Interviewer: The target is a short chain dehydrogenase-like proteobacteria domain-containing protein from Erythrobacteraceae, possibly a single domain of it: MGEARHVDWECQRDLPQGALNAHTFFVSQMLPIVREAIEDAACLSLTVALPPAGSDHDGWRKSLAGDLARTYAPKRVNIAGGEPGAALDRVLDYLKDAPGVTGHYVQAHD

The starting binder is a nanobody of 120 residues: QVQLQESGGGLVQPGGSLRLSCAASGSISSINFMGWYRQTPGNQRELVATISRKGHADYADSLKGRFTISRENAENTVYLQMNSLKPEDTAIYYCKYQSFDASYSNYRYWGQGTQVTVSS

Backbone model:
């Protein structure tokens, strides 16, 4: 009832190809929605779950995780990447229950 | 528990318009998406549009400009205005509700679907 809440925010679609295009699209179209969720008073922790992407996306994903965590401290904000499935679920569960873990980009691996 | 009530589907001629609505009731979370997906036989459901409580919308690229999603928060109702309908828009349209603040996990609810048929 007055419990701390964790939110797994799952990206609802594939992102455009290419790191610049994906970064631009996410920031313009989806980030306002993510910020709405983080800004809710009931939200104390949030992980953004993004589709799998090559290492050329690591830079923007890591930087965004850090910026969100700094902006919304003491709320924890992290980003996970991976296909829906058991590996991603393990990453999401870890980030949900890891006190002090914030501002990270964690990729799911088989 | 969340219950979804869909309406507004039907038969329409090419170039016509329809307006779908979906009302959510029950244990409505303070953080949620609502929206529509559609499905044709033999295919998986595909995104049409979603909208947050503050009105931030996301659309499938191919539908942008023809379809508009909107939301009335006082009644937890989402609307899909579909203009310039084409035969390829024929599908079952499913309302989706997704909660972000229940029990540390995402909760997804689907309506029963409403048929949209675009036929000359």
């Amino acid at each position: 009832m007055g419990e701390a809440r964790h939110v797994d925010w799952e990206c609802q679609r594939d992102l455009p190809q290419g790191a610049l295009n994906a970064h631009t699209f996410f920031v313009s179209q989806m980030l306002p929605i993510v910020r709405e969720a983080i800004e809710d008073a009931a939200c104390l922790s949030l992980t953004v779950a993004l589709p799998p992407a090559g290492s050329d996306h690591d830079g923007w994903r890591k930087s965004l995780a850090g910026d969100l965590a700094r902006t919304y401290a003491p709320k924890r904000v992290n980003i996970a990447g991976g296909e829906p499935g058991a590996a991603l679920d393990r990453v999401l569960d870890y980030l949900k229950d890891a006190p002090g873990v914030t501002g990270h980009y964690v990729q799911a691996h088989d | 528990q969340v219950q979804l009530q869909e309406s507004g589907g039907g038969l329409v001629q090419p170039g016509g318009s329809l307006r779908l609505s979906c009302a959510a009731s029950g244990s409505i979370s303070s953080i949620n998406f609502m929206g529509w997906y559609r499905q044709t036989p033999g295919n998986q459901r595909e995104l049409v549009a979603t909208i947050s409580r503050k009105g931030h919308a996301d659309y499938a690229d191919s539908l942008k400009g023809r379809f508009t999603i909107s939301r009335e928060n006082a009644e937890n109702t989402v609307y899909l205005q579909m203009n310039s309908l084409k035969p390829e828009d024929t599908a079952i349209y499913y309302c989706k509700y997704q909660s972000f603040d229940a029990s540390y996990s995402n909760y997804r609810y689907w309506g029963q679907g409403t048929q949209v048929t675009v036929s000359s």

Which part of the target are we discussing?

Designer: A surface that includes the strand from H6 to E10, the loops on either side, helical residues between Q29 and E39, and nearby D40, C43 and K96. Numbering runs straight along each chain, with no antibody scheme. Every structure and outcome here is a computer prediction, and none comes from a laboratory measurement.

Interviewer: Round one makes K54S in the nanobody's CDR2. How does it compare with the start, our baseline?

Designer: It underperforms in silico. The mutation replaces a long, positive side chain with a short polar one, but neither version settles into a reliable position on the target, so contacts cannot explain the result.

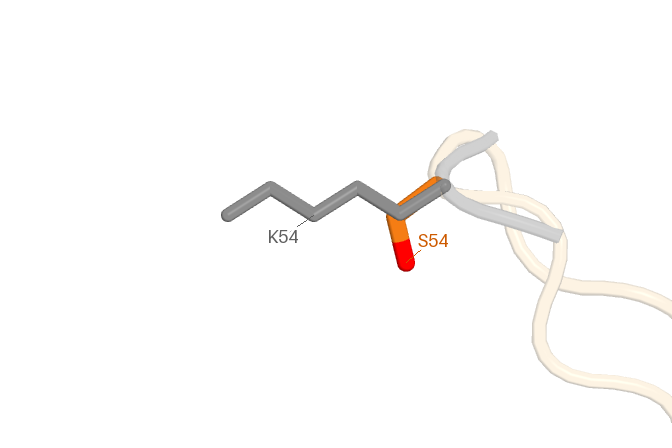
K54S with the old binder overlaid on the new pose, in a scheme of gray for the old side chain, orange for the new and blue for target residues, though none is near enough to appear. Throughout, dashed lines are the polar contacts of just the one model drawn; a bond that most other predictions lack is treated as absent in the text.

Interviewer: Round two combines S52R and D58M in CDR2 with A102W in CDR3.

Designer: That is a predicted loss. All three side chains grow, and the placement of the binder remains uncertain. No single mutation can be blamed, and the start stays the baseline.

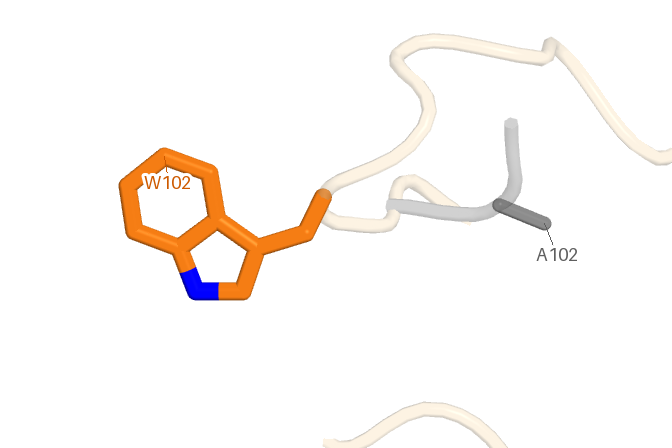
A102W, with the old binder overlaid on the new pose and no target residue in range.

Interviewer: What does F33I in CDR1 do in round three?

Designer: It outperforms the start in silico and becomes the baseline. The nanobody now has a credible pose, with its I33 resting against the target's helical I33. A compact, branched hydrophobic side chain plausibly fits there more easily than an aromatic ring.

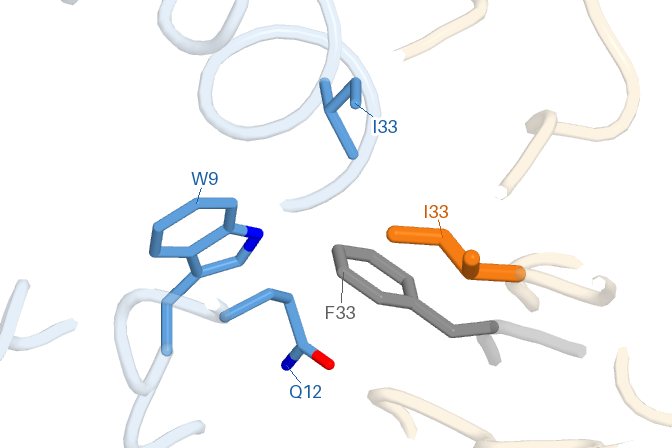
F33I beside target residues W9, Q12 and I33.

Interviewer: Round four tries I31N, also in CDR1.

Designer: The prediction is a loss. The binder's I31 lies against the target's A37 and D40, and with asparagine the pose becomes unreliable. The two side chains are similar in size, which suggests that nonpolar character matters here.

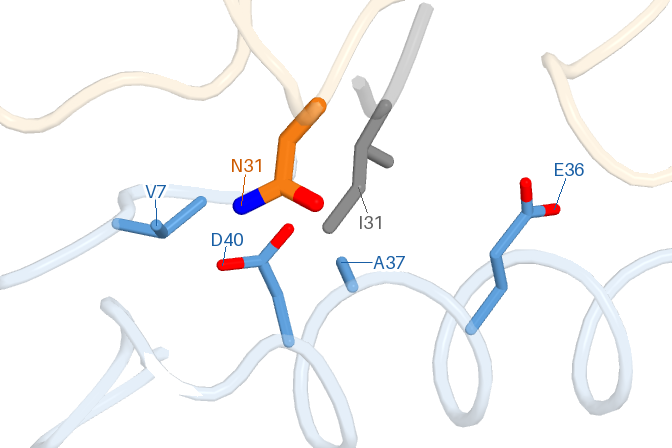
I31N with target residues V7, E36, A37 and D40.

Interviewer: And D58F in CDR2, for round five?

Designer: It underperforms in silico. The binder's D58 forms a salt bridge with the target's R13, while the phenylalanine version has no dependable placement. The missing charge or the bulky ring could be responsible, and this round cannot separate them.

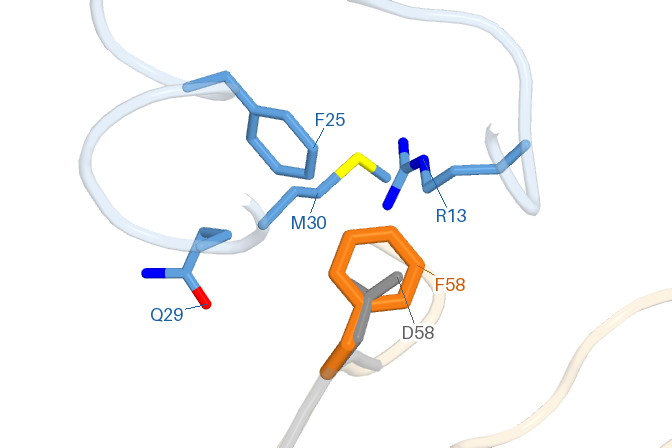
D58F overlaid on the earlier pose, near target residues R13, F25, Q29 and M30.

Interviewer: Round six returns to CDR1 with I31R.

Designer: A predicted loss results. Arginine could in principle pair with the target's acidic E36 or D40, but the isoleucine's packing on A37 and D40 gives way to an uncertain pose. I infer that a long, charged side chain is a poor substitute for that close fit.

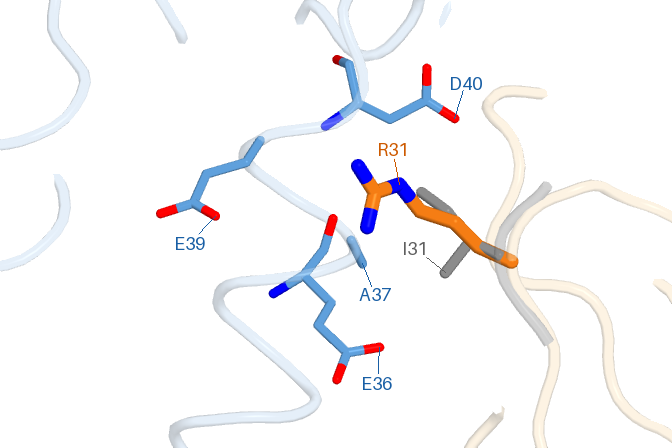
I31R among target residues E36, A37, E39 and D40.

Interviewer: In round seven, CDR3 gets A102S.

Designer: This is a predicted gain, and it joins F33I in the baseline. The alanine only grazes the target's R5. The serine sits against the target's H6, pairs with it backbone to backbone, and makes a further hydrogen bond to its main chain. A small hydroxyl seems well suited to the exposed edge of a strand. Elsewhere, the binder's D58 gains contact with the target's M30.

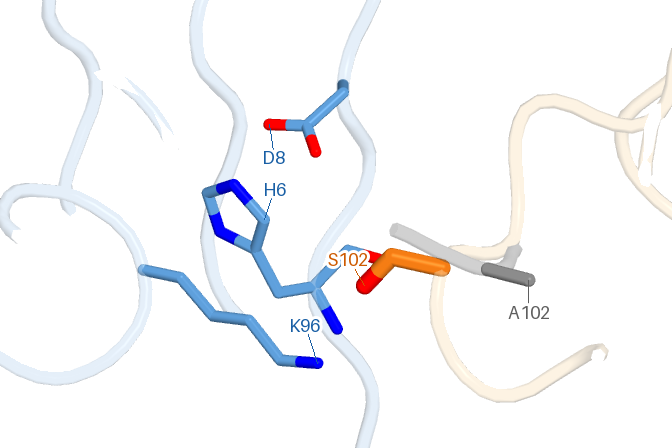
A102S, with the old binder overlaid on the new pose, near target residues H6, D8 and K96.

Interviewer: Round eight makes F100W in the same loop.

Designer: It outperforms the baseline in silico and is carried forward. Phenylalanine already leans on the target's W9 and shares a backbone hydrogen bond with D8. Tryptophan keeps both and extends the packing to the target's V7, D8 and I33. Its larger ring probably helps by covering nonpolar surface between strand and helix.

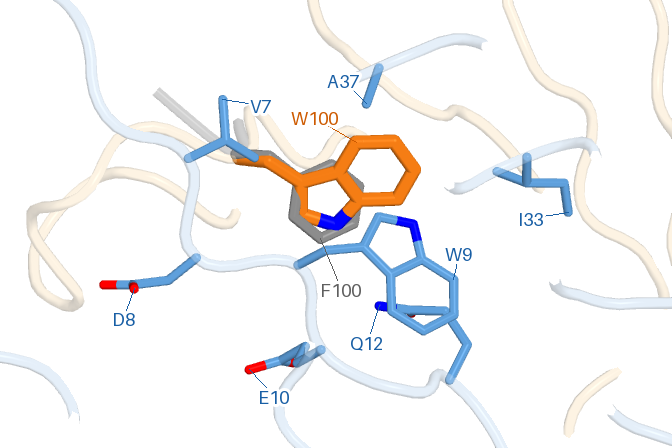
F100W with target residues V7, D8, W9, E10, Q12, I33 and A37.

Interviewer: Round nine brings S30F in CDR1, plus S52G and Y59L in CDR2.

Designer: The predicted loss is large. In the baseline, the binder's S30 hydrogen-bonds to the target's D40, its S52 to E36, and its Y59 backbone to R13. The variant has no trustworthy pose. Removing both serine hydroxyls from their acidic partners is a plausible cause, though the three mutations cannot be judged individually.

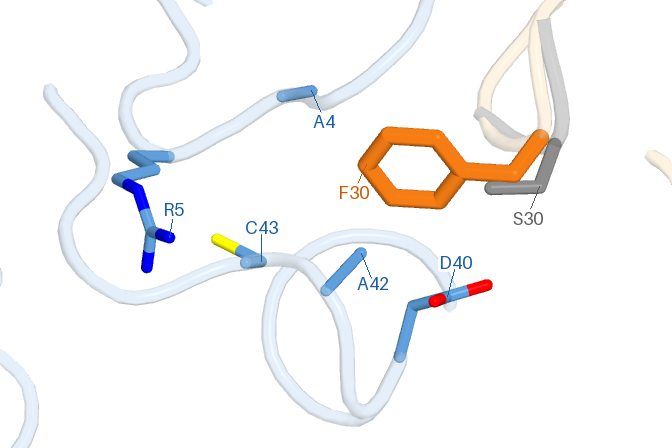
S30F near target residues A4, R5, D40, A42 and C43.

Interviewer: What about A57T in CDR2, in round ten?

Designer: It is essentially a tie in silico, so the baseline stands. Alanine has no lasting contact, and threonine just brushes the target's Q29. Meanwhile, the binder's K54 loses a salt bridge to E39, its W100 loses the backbone bond with D8, and its S102 stops packing on H6. Those losses do not explain an even result.

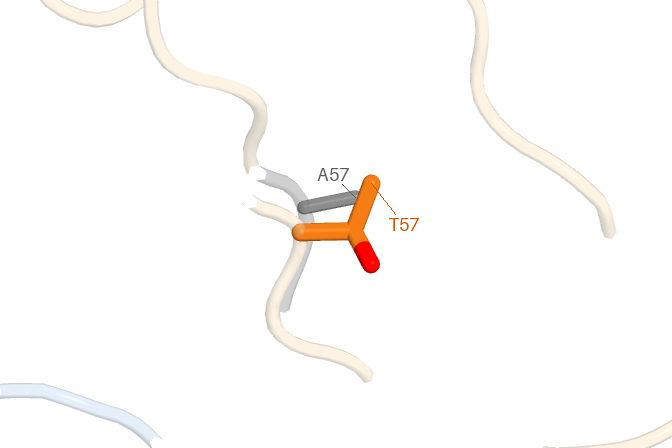
A57T, with no target residue close enough to be shown.

Interviewer: Round eleven spans all three CDRs with S30E, S52T and R108L.

Designer: It underperforms badly in silico, and the pose can no longer be trusted. Glutamate puts a negative charge where serine bonded to the target's D40. Threonine keeps a hydroxyl for E36 but adds a methyl group, and leucine cannot form the salt bridge that the binder's R108 makes with E10. Any of these could contribute.

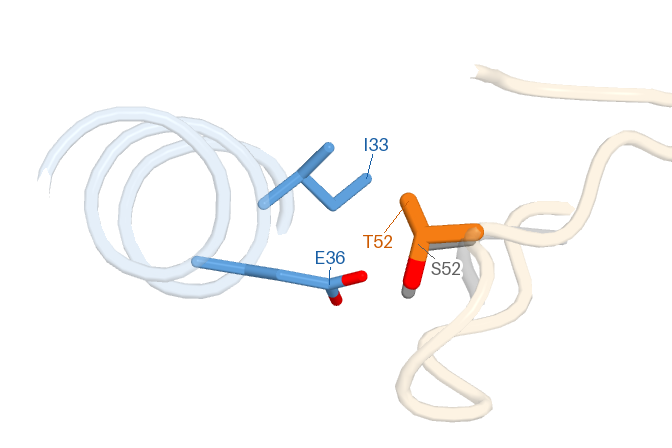
S52T overlaid on the earlier pose, beside target residues I33 and E36.

Interviewer: Round twelve tests I31M in CDR1.

Designer: That gives a predicted loss, although a pose survives. The binder's I31 now packs on the target's A37, D40 and C43. Methionine keeps D40 and reaches V7 but leaves A37 and C43, and the framework's D61 loses its salt bridge with the target's R13. Being hydrophobic is apparently not enough, and the branched shape may matter too.

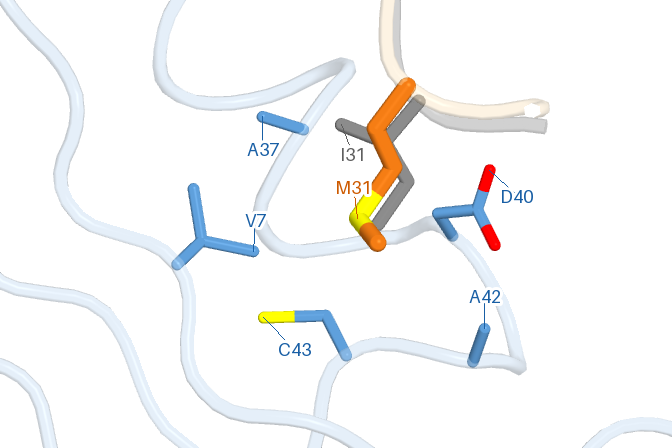
I31M with target residues V7, A37, D40, A42 and C43.

Interviewer: How does I31Y fare in round thirteen?

Designer: It falls far behind the baseline in silico. Packing on the target's A37, D40 and C43 is replaced by an uncertain placement, perhaps because the ring is too large. Isoleucine does better than asparagine, arginine, methionine and tyrosine, which points to a preference for a compact nonpolar side chain.

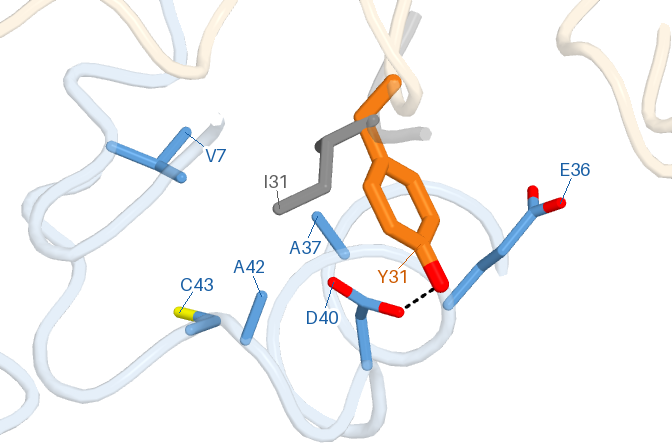
I31Y among target residues V7, E36, A37, D40, A42 and C43.

Interviewer: Round fourteen combines S30K in CDR1 with Y107H and R108G in CDR3.

Designer: A steep predicted loss follows, with no reliable pose. Lysine replaces the serine bonded to the target's D40, and glycine removes the charge paired with E10. The binder's Y107 has no stable contact to lose. As in round eleven, positions 30 and 108 change together, so their effects remain entangled.

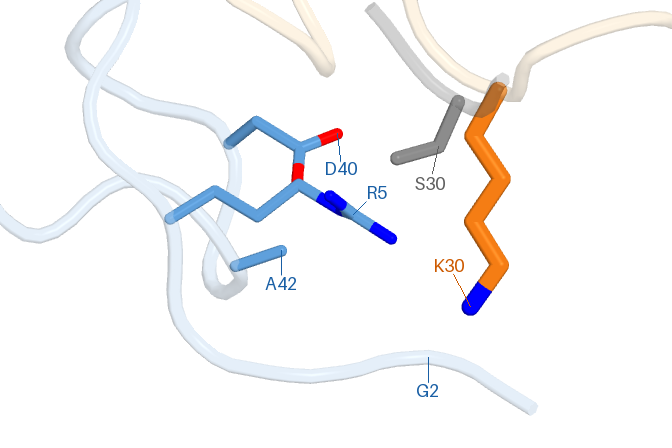
S30K near target residues G2, R5, D40 and A42.

Interviewer: Round fifteen makes one mutation in each CDR: S30T, Y59H and S102E.

Designer: The set underperforms in silico. Threonine preserves the hydrogen bond to the target's D40, but histidine barely reaches R13, where the Y59 backbone had bonded. The binder's S102 had held the target's H6 and hydrogen-bonded to its K96, whereas glutamate only skims E3, A4, R5 and K96. The binder's W100 also loses its backbone bond with D8, while D58 gains packing on R13. A looser hold on the strand may be involved, but no mutation is isolated.

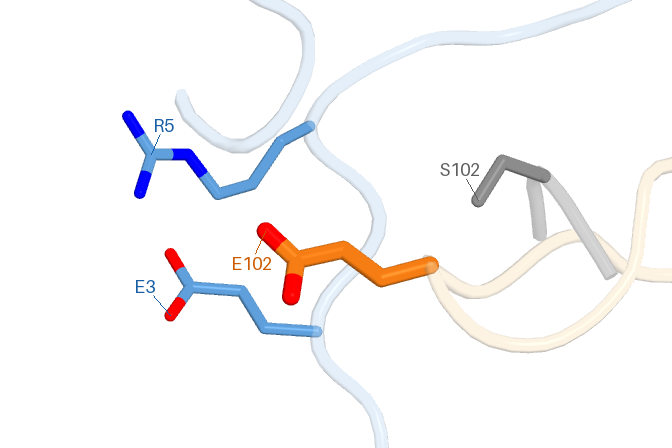
S102E, with the old binder overlaid on the new pose, near target residues E3 and R5.

Interviewer: Round sixteen has A57T and D58V in CDR2, with S103D in CDR3.

Designer: Together they give a predicted gain and form the new baseline. The binder's D58 had a salt bridge with the target's R13 and contact with M30, and valine packs on R13 instead. Positions 57 and 103 had no lasting contacts, and now T57 grazes the target's Q29 and D103 its K96. The binder's own K96 loses a hydrogen bond to Q12, and W100 loses its backbone bond with D8.

Since A57T alone was neutral, the benefit probably involves the other mutations or the combination. The salt bridge at 58 is evidently dispensable here, so bulk may have been phenylalanine's problem in round five.

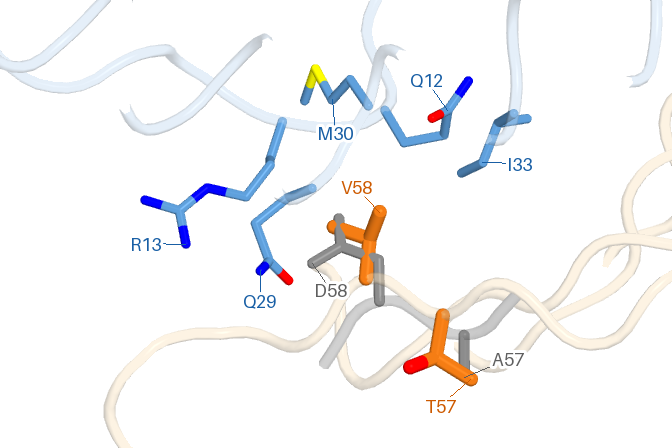
D58V and A57T with target residues Q12, R13, Q29, M30 and I33.

Interviewer: Round seventeen changes CDR3 with Y104S, S105G and Y107L.

Designer: The trio outperforms the baseline in silico and is kept. None of these positions holds a steady contact with the target before or after, so direct contacts do not explain the gain. The binder's W100 does acquire a hydrogen bond to the backbone of the target's D8, which may reflect the loop settling differently.

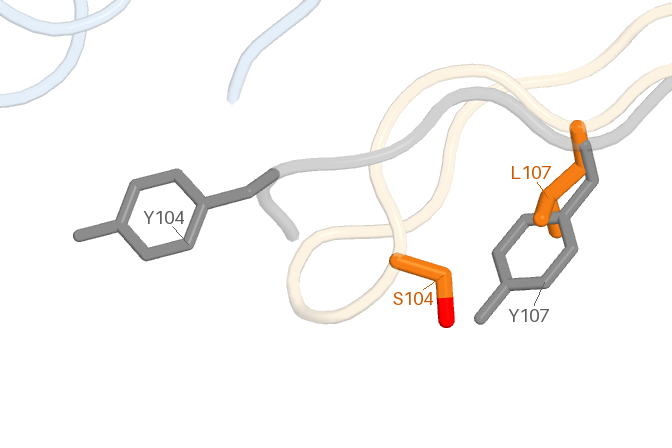
Y104S and Y107L, with the old binder overlaid on the new pose and no target residue in range.

Interviewer: Which design comes out best overall?

Designer: The one from round seventeen, carrying F33I, A57T, D58V, F100W, A102S, S103D, Y104S, S105G and Y107L. It far outperforms the start in silico and has a confidently predicted interface. Its sequence is: QVQLQESGGGLVQPGGSLRLSCAASGSISSINIMGWYRQTPGNQRELVATISRKGHTVYADSLKGRFTISRENAENTVYLQMNSLKPEDTAIYYCKYQSWDSDSGNLRYWGQGTQVTVSS

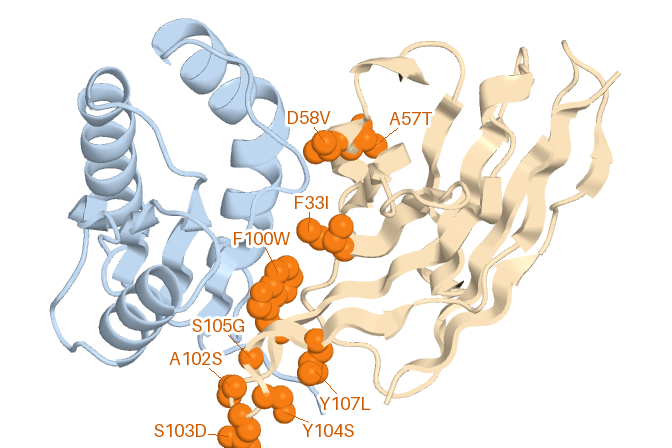
The final complex, with the target in pale blue, the binder in pale orange and the side chains that differ from the start as orange spheres.

Interviewer: So what does this target want from a binder?

Designer: The predictions favor compact, branched hydrophobic side chains in CDR1, with the binder's I31 on the target's A37, D40 and C43, and its I33 on the target's I33. In CDR3 they favor tryptophan at 100, covering V7 and W9 and bonding to the backbone of D8. They also favor serine at 102, which in the final model bonds to the backbone of E3 and rests on R5.

Around these sit polar contacts whose individual worth is less certain. The binder's S30 bonds to D40, and S52 and the backbones of R53 and K54 to E36. Its Q98 and R108 engage E10, and N106 the backbone of D8. The target's R13 is held by packing from L47 and V58, the Y59 backbone and a salt bridge from D61.

The predictions disfavor polar, long or aromatic replacements at binder position 31, and phenylalanine at 33 or 58. They fall furthest with tyrosine at 31 and with combinations that remove the hydroxyl at 30 while also changing S52 or R108.